# Reading an Interface Through Mutations: A Minibinder Against NADP-Dependent 7-Alpha-Hydroxysteroid Dehydrogenase

The target is NADP-dependent 7-alpha-hydroxysteroid dehydrogenase from Stappiaceae, in a sequence that may be one domain of it: MRLAKAVFPHIGNHGCGSFVAISGIEAGQPRLPFTLGPTRLALHGFIQLLADRYGRQGIRFNAVAPGLMESAHAEFHPEWTETVPMGRVGRNEEVGRTIAFLLSEASSYITGQCLTVDGGVNRPVGN

The binder is a minibinder of 89 residues, and its starting sequence is: MIRFRIRFLLDEDGRPVVLAIEREDGSIILSEPPFDPDEDDLTPEETIREMARFIRDLLRAAYGDVEFTYEGLDADGNPIDVEPYVADQ

The predicted pose of the binder on its target:
């Protein structure tokens, strides 16, 4: 669990009350035949476990899962936006602002969550 | 000026598997590689460069003018010099 090595030195530090994990590009498609790299579903479960374990200390753990982003691959495949409800690729600043929100006090009661920033491609589970 | 320390956590083969980004005020961002390294045939050095570029783009978009420092840590926690690979000093 390489994420544990990244997180544990910072847990409990003053000023370190919010952690944000960024899932790999193409988040929301569980096609990960190997144990490394974009293991998005495992990352989301790990974030929930960290939130459960450290929530009483006021330490928050959330994830951001970007969808189809501006990139050379997206430029070669304009048809990919046909499945995006917002009809376009996302911009880097749209993901960056979401990260900043999750690091800020504006999200002080949000923990254990994965926030998809994908123009509507992934349908949230309402129930 | 907001400053971020970017740490690459490397596996036994020297490949970056996690970035840990620390803001001076203690905020932490964690990132996995933004691409499938097995599919893209990237060297460990190329992977570090692309991860750094991805994170700089996001953080500059969110925070504007920011400064970065870089560290690498191997699987045992020992420091690795990654400065040659991040391209943007």
């Amino acid at each position: 669990m390489r994420l544990a090595k990244a997180v544990f030195p910072h847990i409990g530090n003053h000023g370190c009350g919010s952690f944000v994990a960024i899932s790999g590009i193409e988040a929301g498609q569980p096609r990960l035949p190997f144990t490394l790299g974009p293991t998005r579903l495992a990352l989301h479960g790990f974030i929930q476990l960290l939130a459960d374990r450290y929530g009483r200390q006021g330490i928050r753990f959330n994830a951001v899962a970007p969808g189809l982003m501006e990139s050379a691959h997206a430029e070669f495949h304009p048809e990919w936006t046909e499945t995006v409800p917002m009809g376009r690729v996302g911009r880097n600043e749209e993901v960056g602002r979401t990260i900043a929100f999750l690091l800020s006090e504006a999200s002080s009661y949000i923990t254990g969550q994965c926030l998809t920033v994908d123009g509507g491609v992934n349908r949230p589970v309402g129930n | 000026m907001i400053r971020f320390r970017i740490r690459f956590l490397l596996d036994e083969d020297g490949r970056p598997v996690v970035l840990a980004i620390e803001r001076e005020d203690g905020s932490i961002i964690l990132s996995e590689p933004p691409f499938d390294p097995d599919e893209d045939d990237l060297t460990p050095e190329e992977t570090i460069r692309e991860m750094a570029r991805f994170i700089r783009d996001l953080l500059r978009a969110a925070y504007g003018d920011v400064e970065f420092t870089y560290e690498g840590l191997d699987a045992d926690g020992n420091p690795i010099d990654v400065e040659p690979y991040v391209a943007d000093q």

Nothing here is measured: the structures are computed, and each change in binding reflects how favorably a structure prediction model scores that variant's interface.

1. What happens when Gly26Gln + Leu58Met changes one residue on the binder's third strand and one on its first helix? The pair is predicted to be tolerated, ranking about level with the parent sequence, which stays in place. Leu58 rests against the target's Asn92 and Val95; Met58 keeps both and adds Ile99. Gln26 makes only slight contact with the target's Cys16, much as Gly26 did with Gly15 and Cys16. Elsewhere, the binder's Leu30 loses its contact with the target's Ala6. Methionine is also nonpolar and similar in size to leucine, which probably explains why the helix contact survives.

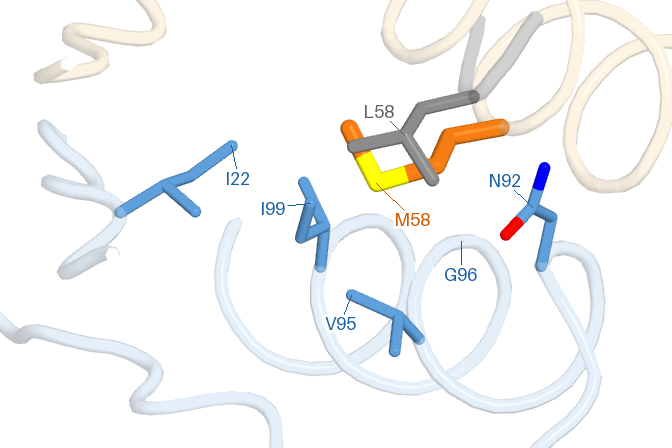
Leu58Met beside the target's Ile22, Asn92, Val95, Gly96 and Ile99, with the old side chain in gray, the new one in orange and the target's residues in blue. Here and below, any dashes link polar atoms that lie close in one sampled model; only those that persist from model to model count as bonds in the text.

2. Asp40 lies in a binder loop with no lasting contact to the target. Does Asp40Tyr, which puts a large aromatic ring there, change the picture? Hardly: the predicted effect is neutral, and the parent sequence is kept. Tyr40 only grazes the target's Arg31. A bulky side chain that finds so little to rest on would be expected to add little.

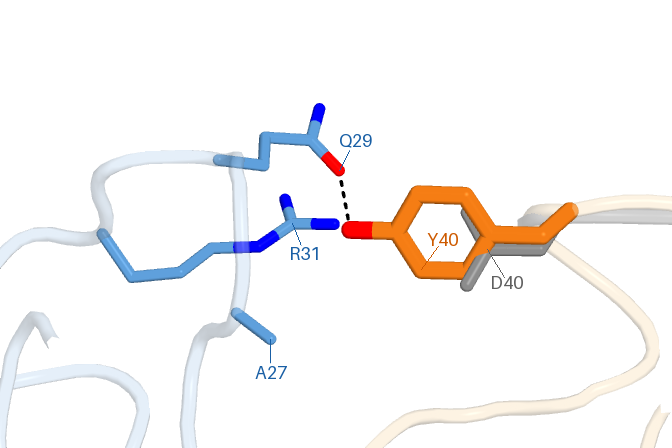
Asp40Tyr near the target's Ala27, Gln29 and Arg31.

3. On the first helix, Ala61 sits against the target's Glu93. How does the interface respond to Ala61Glu? The variant ranks worse, so the parent sequence remains. Ala61 is small and uncharged, whereas Glu61 brings a negative charge towards a target residue that is also negative. Repulsion is a likely reason, though the model settles on no reliable placement for this variant, so the new contacts can't be read.

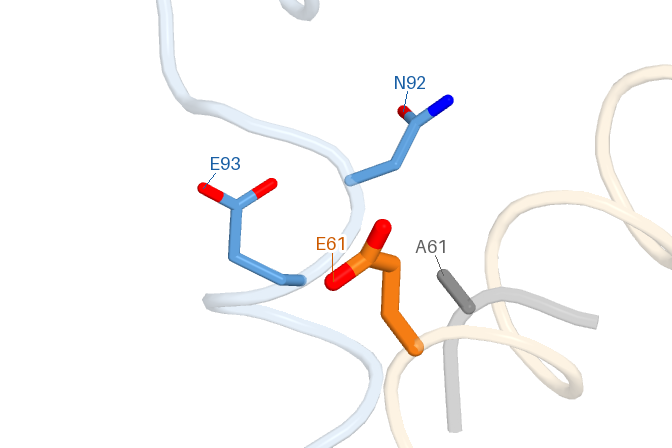
Ala61Glu facing the target's Asn92 and Glu93.

4. Can the third strand give up a greasy side chain? Ile28Thr + Ile55Met tests this alongside a swap on the first helix. The pair ranks better, and both mutations enter the parent sequence. Ile28 touches the target's His10, Cys16 and Phe19, while its backbone pairs with Ser18 and Val20. Thr28 keeps the backbone pairing and the Phe19 contact but leaves His10 and Cys16. Met55 loses a faint touch on the target's Ile22. Leu58 gains Gly96, and Leu30 loses Ala6. These contacts don't account for the gain, and the two mutations can't be separated.

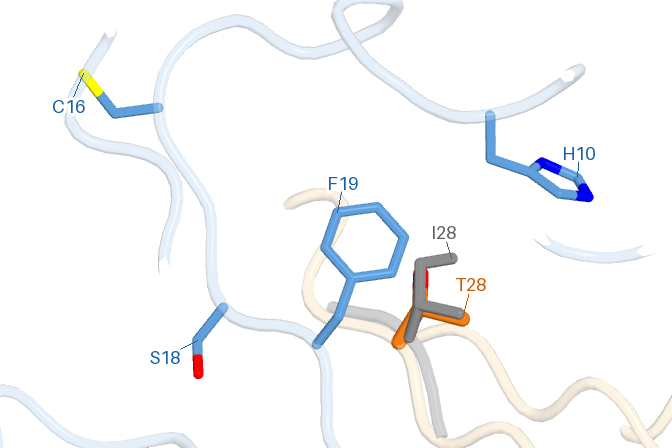
Ile28Thr among the target's His10, Cys16, Ser18 and Phe19.

5. Leucine and isoleucine have the same atoms in different shapes. Is the first strand indifferent to which one it carries when Leu9Ile arrives with Pro33Tyr in a loop? The double mutant ranks far worse, and the parent sequence stands. Leu9 lies against the target's Ala6, and Pro33 lightly meets the target's Gly24. With both replaced, the predicted complex has no trustworthy arrangement. The contacts therefore offer no explanation, and either mutation could be responsible.

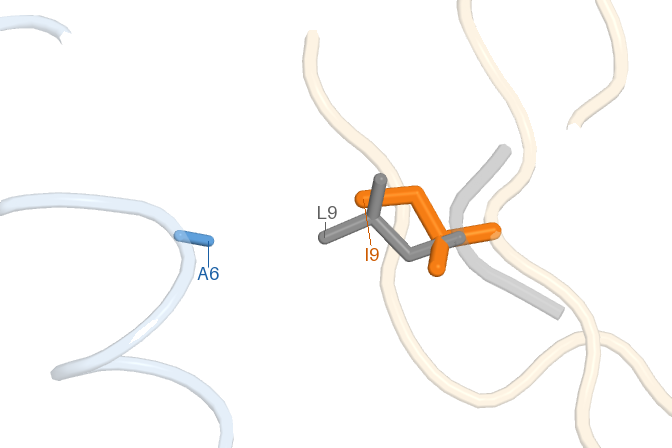
Leu9Ile beside the target's Ala6.

6. Met51 is a helix residue with no steady partner on the target. What does Met51Glu do there? The modelled interaction gets stronger, and Glu51 joins the parent sequence. Glu51 itself makes only a faint contact with the target's Ile25. The larger changes lie elsewhere: the binder's Arg23 side chain hydrogen-bonds to the backbone of the target's Leu103, and Glu32 forms a salt bridge with the target's Arg2. In exchange, Glu32 loses its backbone pairing with Ile22, and Leu58 leaves Gly96. The new opposite-charge pair may contribute to the gain.

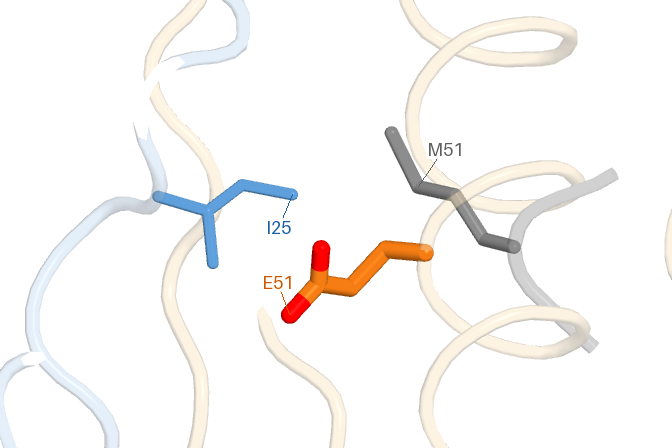
Met51Glu near the target's Ile25.

7. Four mutations come together in Arg23Lys + Ser27Asn + Asp57Leu + Ile80Val. Where would their effect show? The set ranks better, and all four are carried forward. The clearest change is on the third strand. Ser27 only skims the target's Gly17, Ser18 and Leu103, but Asn27 lies firmly against Cys16, Ser18 and Leu103, and its side chain hydrogen-bonds to the backbones of Gly17, Ser18 and Leu103. Lys23 gives up Arg23's hydrogen bond to Leu103. Leu57 still only brushes Asn92, and residue 80 stays clear of the target. Asparagine's larger polar side chain plausibly helps, but no variant isolates it.

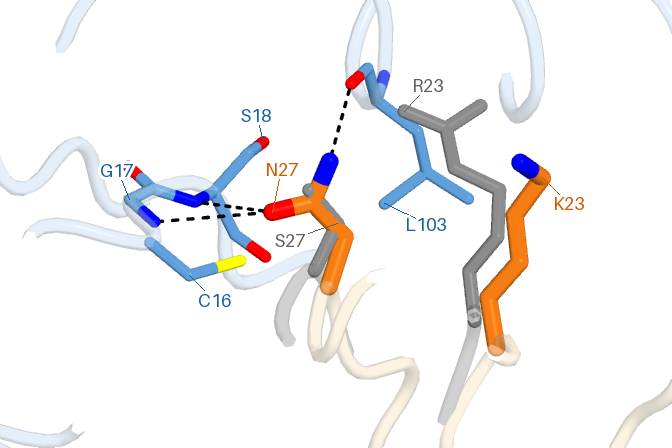
Ser27Asn and Arg23Lys around the target's Cys16, Gly17, Ser18 and Leu103.

8. Do extra hydrogen bonds always help? Gly26Gln + Ala62Asn supplies several, yet it is predicted to be strongly damaging, and the parent sequence is unchanged. Gln26 bonds to and rests on the target's His14. Asn62 stays against Gly96 and bonds to the backbones of Gly96 and Arg97. However, the whole pose shifts: Val18 loses Arg2, and Asn27 loses its packing on Ser18 and its bond to Leu103. The new polar contacts may cost more than they return. Gly26Gln was tolerated beside Leu58Met in an earlier parent, but this pair doesn't show which mutation does the harm.

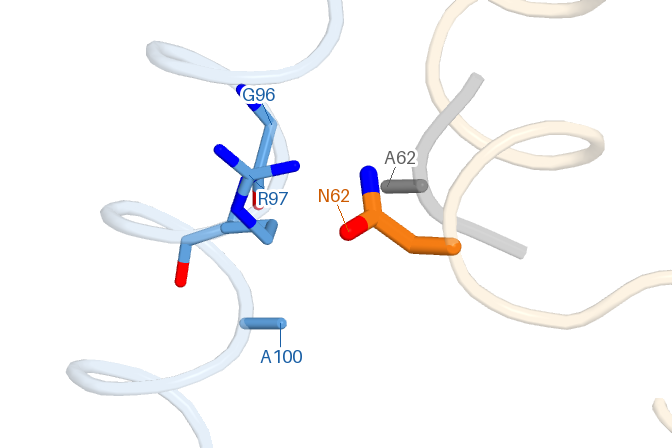
Ala62Asn near the target's Gly96, Arg97 and Ala100.

9. Phe35 is a loop residue without a steady target contact. Is it therefore free to become Asp35? Phe35Asp ranks worse, so phenylalanine stays. Asp35 gains only a glancing touch on the target's Thr39. No important contact is seen to break, so the interface doesn't explain the loss.

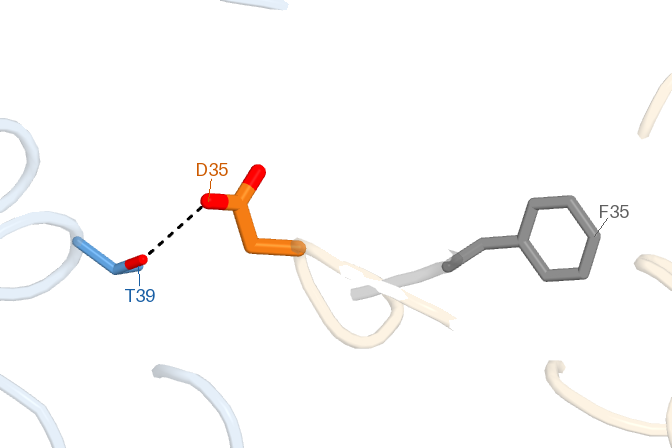
Phe35Asp near the target's Thr39, with the old binder laid onto the new pose.

10. What if that mutation is joined by the tyrosine seen earlier, as Phe35Asp + Asp40Tyr? The predicted effect is strongly negative, and the parent sequence holds. Both new side chains find partners: Asp35 hydrogen-bonds to the target's Thr39, and Tyr40 to the backbone of Ala27. Meanwhile, the binder's Glu12 loses its salt bridge with the target's Lys5, and Ala61 loses Asn92. Losing an opposite-charge pair may be part of the cost.

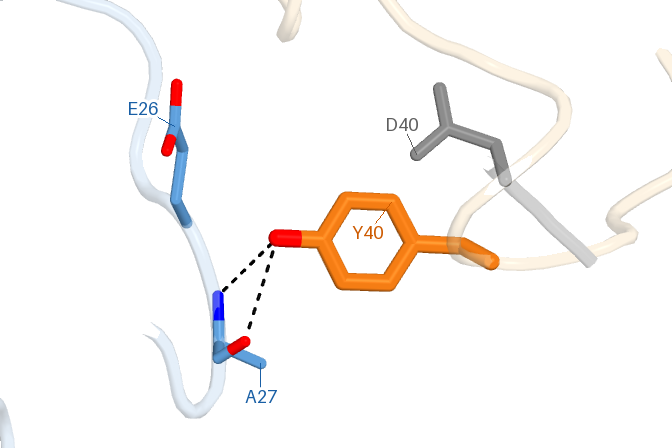
Asp40Tyr near the target's Glu26 and Ala27.

11. Can a larger greasy residue on the second strand reach something useful? With Ala20Leu, the ranking stays about the same, and Ala20 is retained. Ala20 has no steady contact, while Leu20 rests on the target's His10. Leu30 also gains Phe19 and Ala21, and Pro34 gains Glu26, but Phe54 loses Ser71. Added contact here brings no clear predicted benefit.

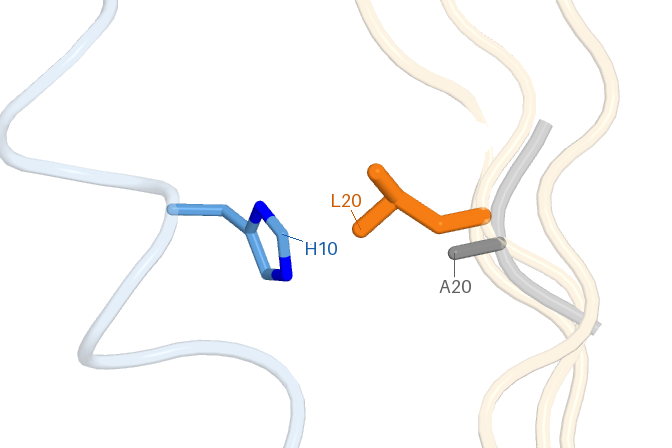
Ala20Leu beside the target's His10.

12. How much change can the strands absorb at once? Arg7Ile + Gly26Phe + Thr28Gln + Glu32Arg ranks far lower, leaving the parent sequence as it was. Ile7 loses Arg7's light touch on His10. Phe26 moves onto His14, and Gln28 keeps its backbone pairing but leaves Phe19. Arg32 replaces the salt bridge to the target's Arg2 with weak contacts to Leu3, Ile22 and Gly24. The pose shifts, and the Glu12–Lys5 salt bridge also disappears. A positive charge near the target's Arg2 is a plausible liability, but the blame can't be divided among the four.

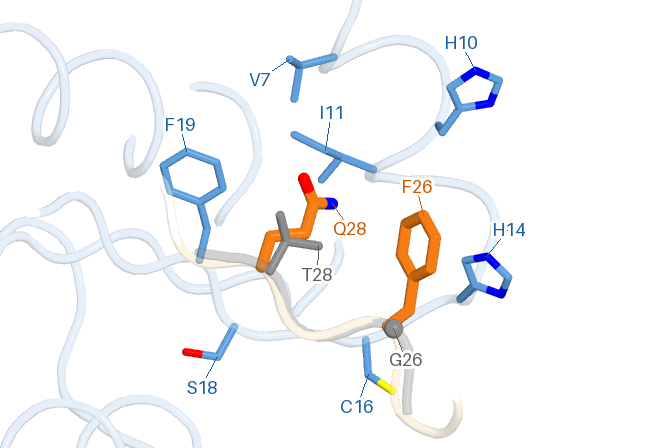
Thr28Gln and Gly26Phe around the target's Val7, His10, Ile11, His14, Cys16, Ser18 and Phe19.

13. Val18 on the second strand touches the target's Arg2 and Leu3. Does trimming it with Val18Ala matter? The mutation is predicted to be tolerated, with no real change in rank, and Val18 stays. Ala18 keeps Leu3 but loses Arg2. Leu30 gains Leu3 and Phe19, while Glu32 loses Leu3. These gains may offset what the smaller side chain gives up.

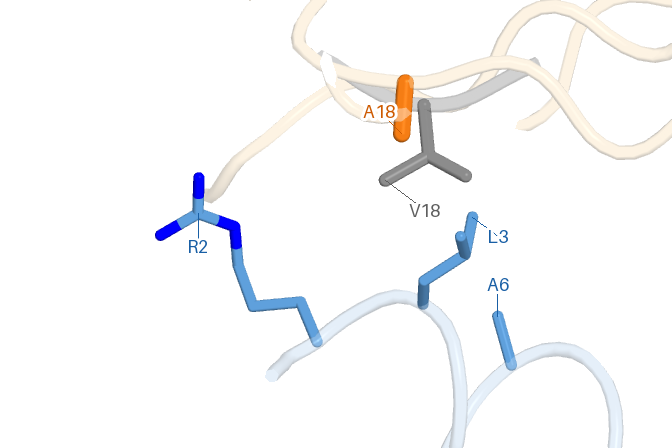
Val18Ala near the target's Arg2, Leu3 and Ala6.

14. Is the bulk of Leu58 essential? Asp38Glu + Leu58Ala puts it to the test, and the outcome is neutral, so the parent sequence remains. Ala58 only lightly touches the target's Asn92 and Gly96, losing the firmer contact with Asn92 and Val95. Residue 38 has no steady contact either way. Leu30 regains Ala6, and Glu51 hydrogen-bonds to the backbone of Ile25, but the Glu12–Lys5 salt bridge is lost. Gains elsewhere may compensate for the shortened side chain.

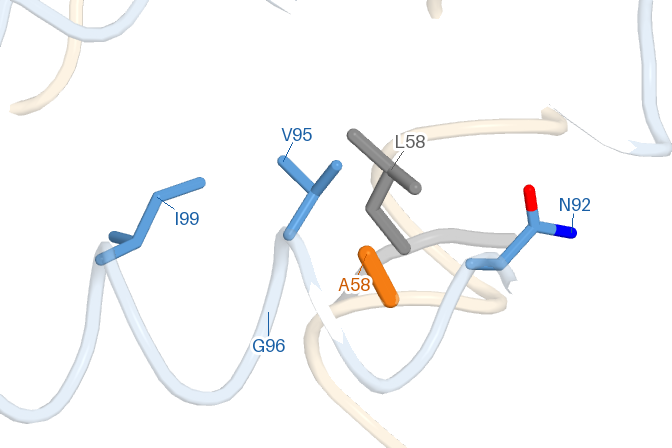
Leu58Ala near the target's Asn92, Val95, Gly96 and Ile99.

15. Lys23Arg + Gly26Ala + Glu51Asp + Leu58Val consists of four modest swaps. Is their sum modest too? No: the set ranks far worse, and none is adopted. Val58 still rests on the target's Asn92 and Val95, but residues 23, 26 and 51 lose their slight contacts. The pose shifts, Val17 and Val18 leave Arg2, and the Glu12–Lys5 salt bridge breaks. The widespread losses fit the poor ranking, but don't identify a culprit.

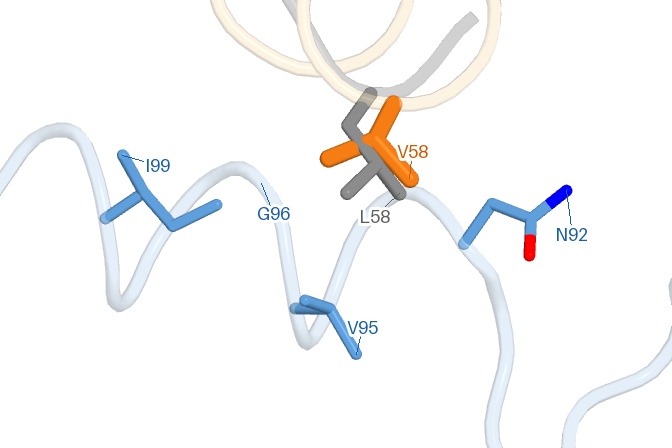
Leu58Val near the target's Asn92, Val95, Gly96 and Ile99.

16. Can nonpolar residues on the second and third strands be exchanged for other nonpolar ones? Val17Ile + Ile29Met is predicted to be severely damaging, so the parent sequence survives. Met29 keeps Ile29's contacts with the target's Ile22, Ile99 and Leu103. Ile17, however, loses Val17's contact with Arg2, Val18 and Glu32 no longer rest on Arg2, and the Glu12–Lys5 salt bridge goes. Conserved greasiness alone evidently doesn't preserve the predicted fit, though the pair leaves the cause unresolved.

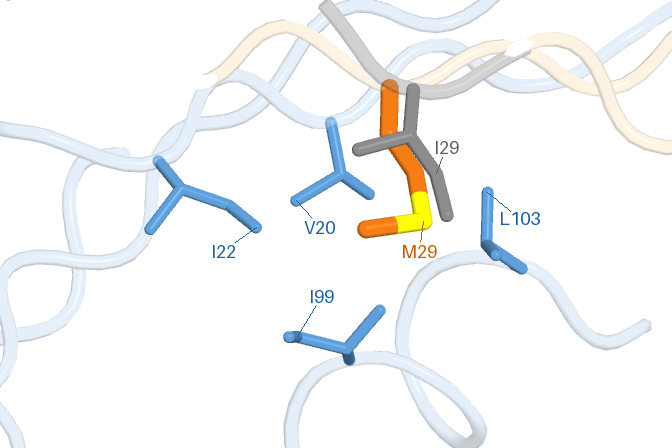
Ile29Met among the target's Val20, Ile22, Ile99 and Leu103.

The overall best is the sequence completed in round 7, which carries Arg23Lys, Ser27Asn, Ile28Thr, Met51Glu, Ile55Met, Asp57Leu and Ile80Val and ranks far better than the start: MIRFRIRFLLDEDGRPVVLAIEKEDGNTILSEPPFDPDEDDLTPEETIREEARFMRLLLRAAYGDVEFTYEGLDADGNPVDVEPYVADQ

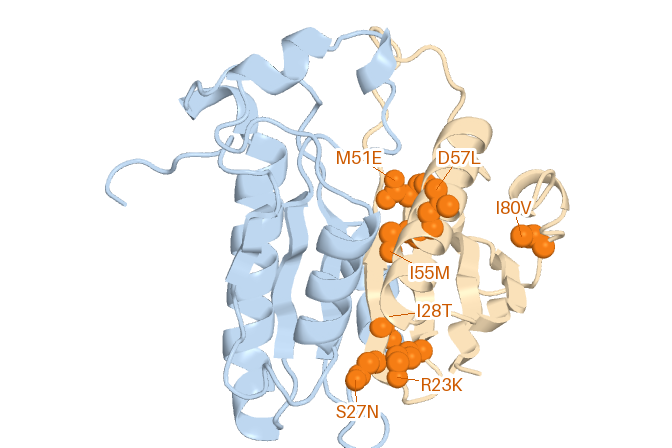
The whole final complex, with the target in pale blue, the binder in pale orange and the side chains that differ from the start as orange spheres.

What does this target want from a binder? The predictions favor a third strand that pairs through its backbone with the target's Ser18, Val20 and Ile22. On that strand, they favor a polar Asn27 and Thr28, followed by nonpolar Ile29 and Leu30, though the gains at 27 and 28 came in combinations. Leu9, Val17 and Val18 cover the target's Ala6, Arg2 and Leu3; alanine is tolerated at 18.

Near the target's positive Arg2 and Lys5, negative Glu32 and Glu12 look suitable, although one neutral variant lacks the Lys5 salt bridge. On the helix, small Ala61 and Ala62 suit the surface around Asn92, Glu93 and Gly96. Position 58 accepts methionine and, beside Asp38Glu, alanine.

The clearest things to avoid are a negative charge at 61 and the loss of Phe35, even though Phe35 has no steady contact. More cautiously, the predictions advise against polar bulk at 62, a positive charge at 32 and larger residues at 26, since those warnings rest largely on combinations. Above all, a new contact is worth little if it disturbs the pose that holds the others.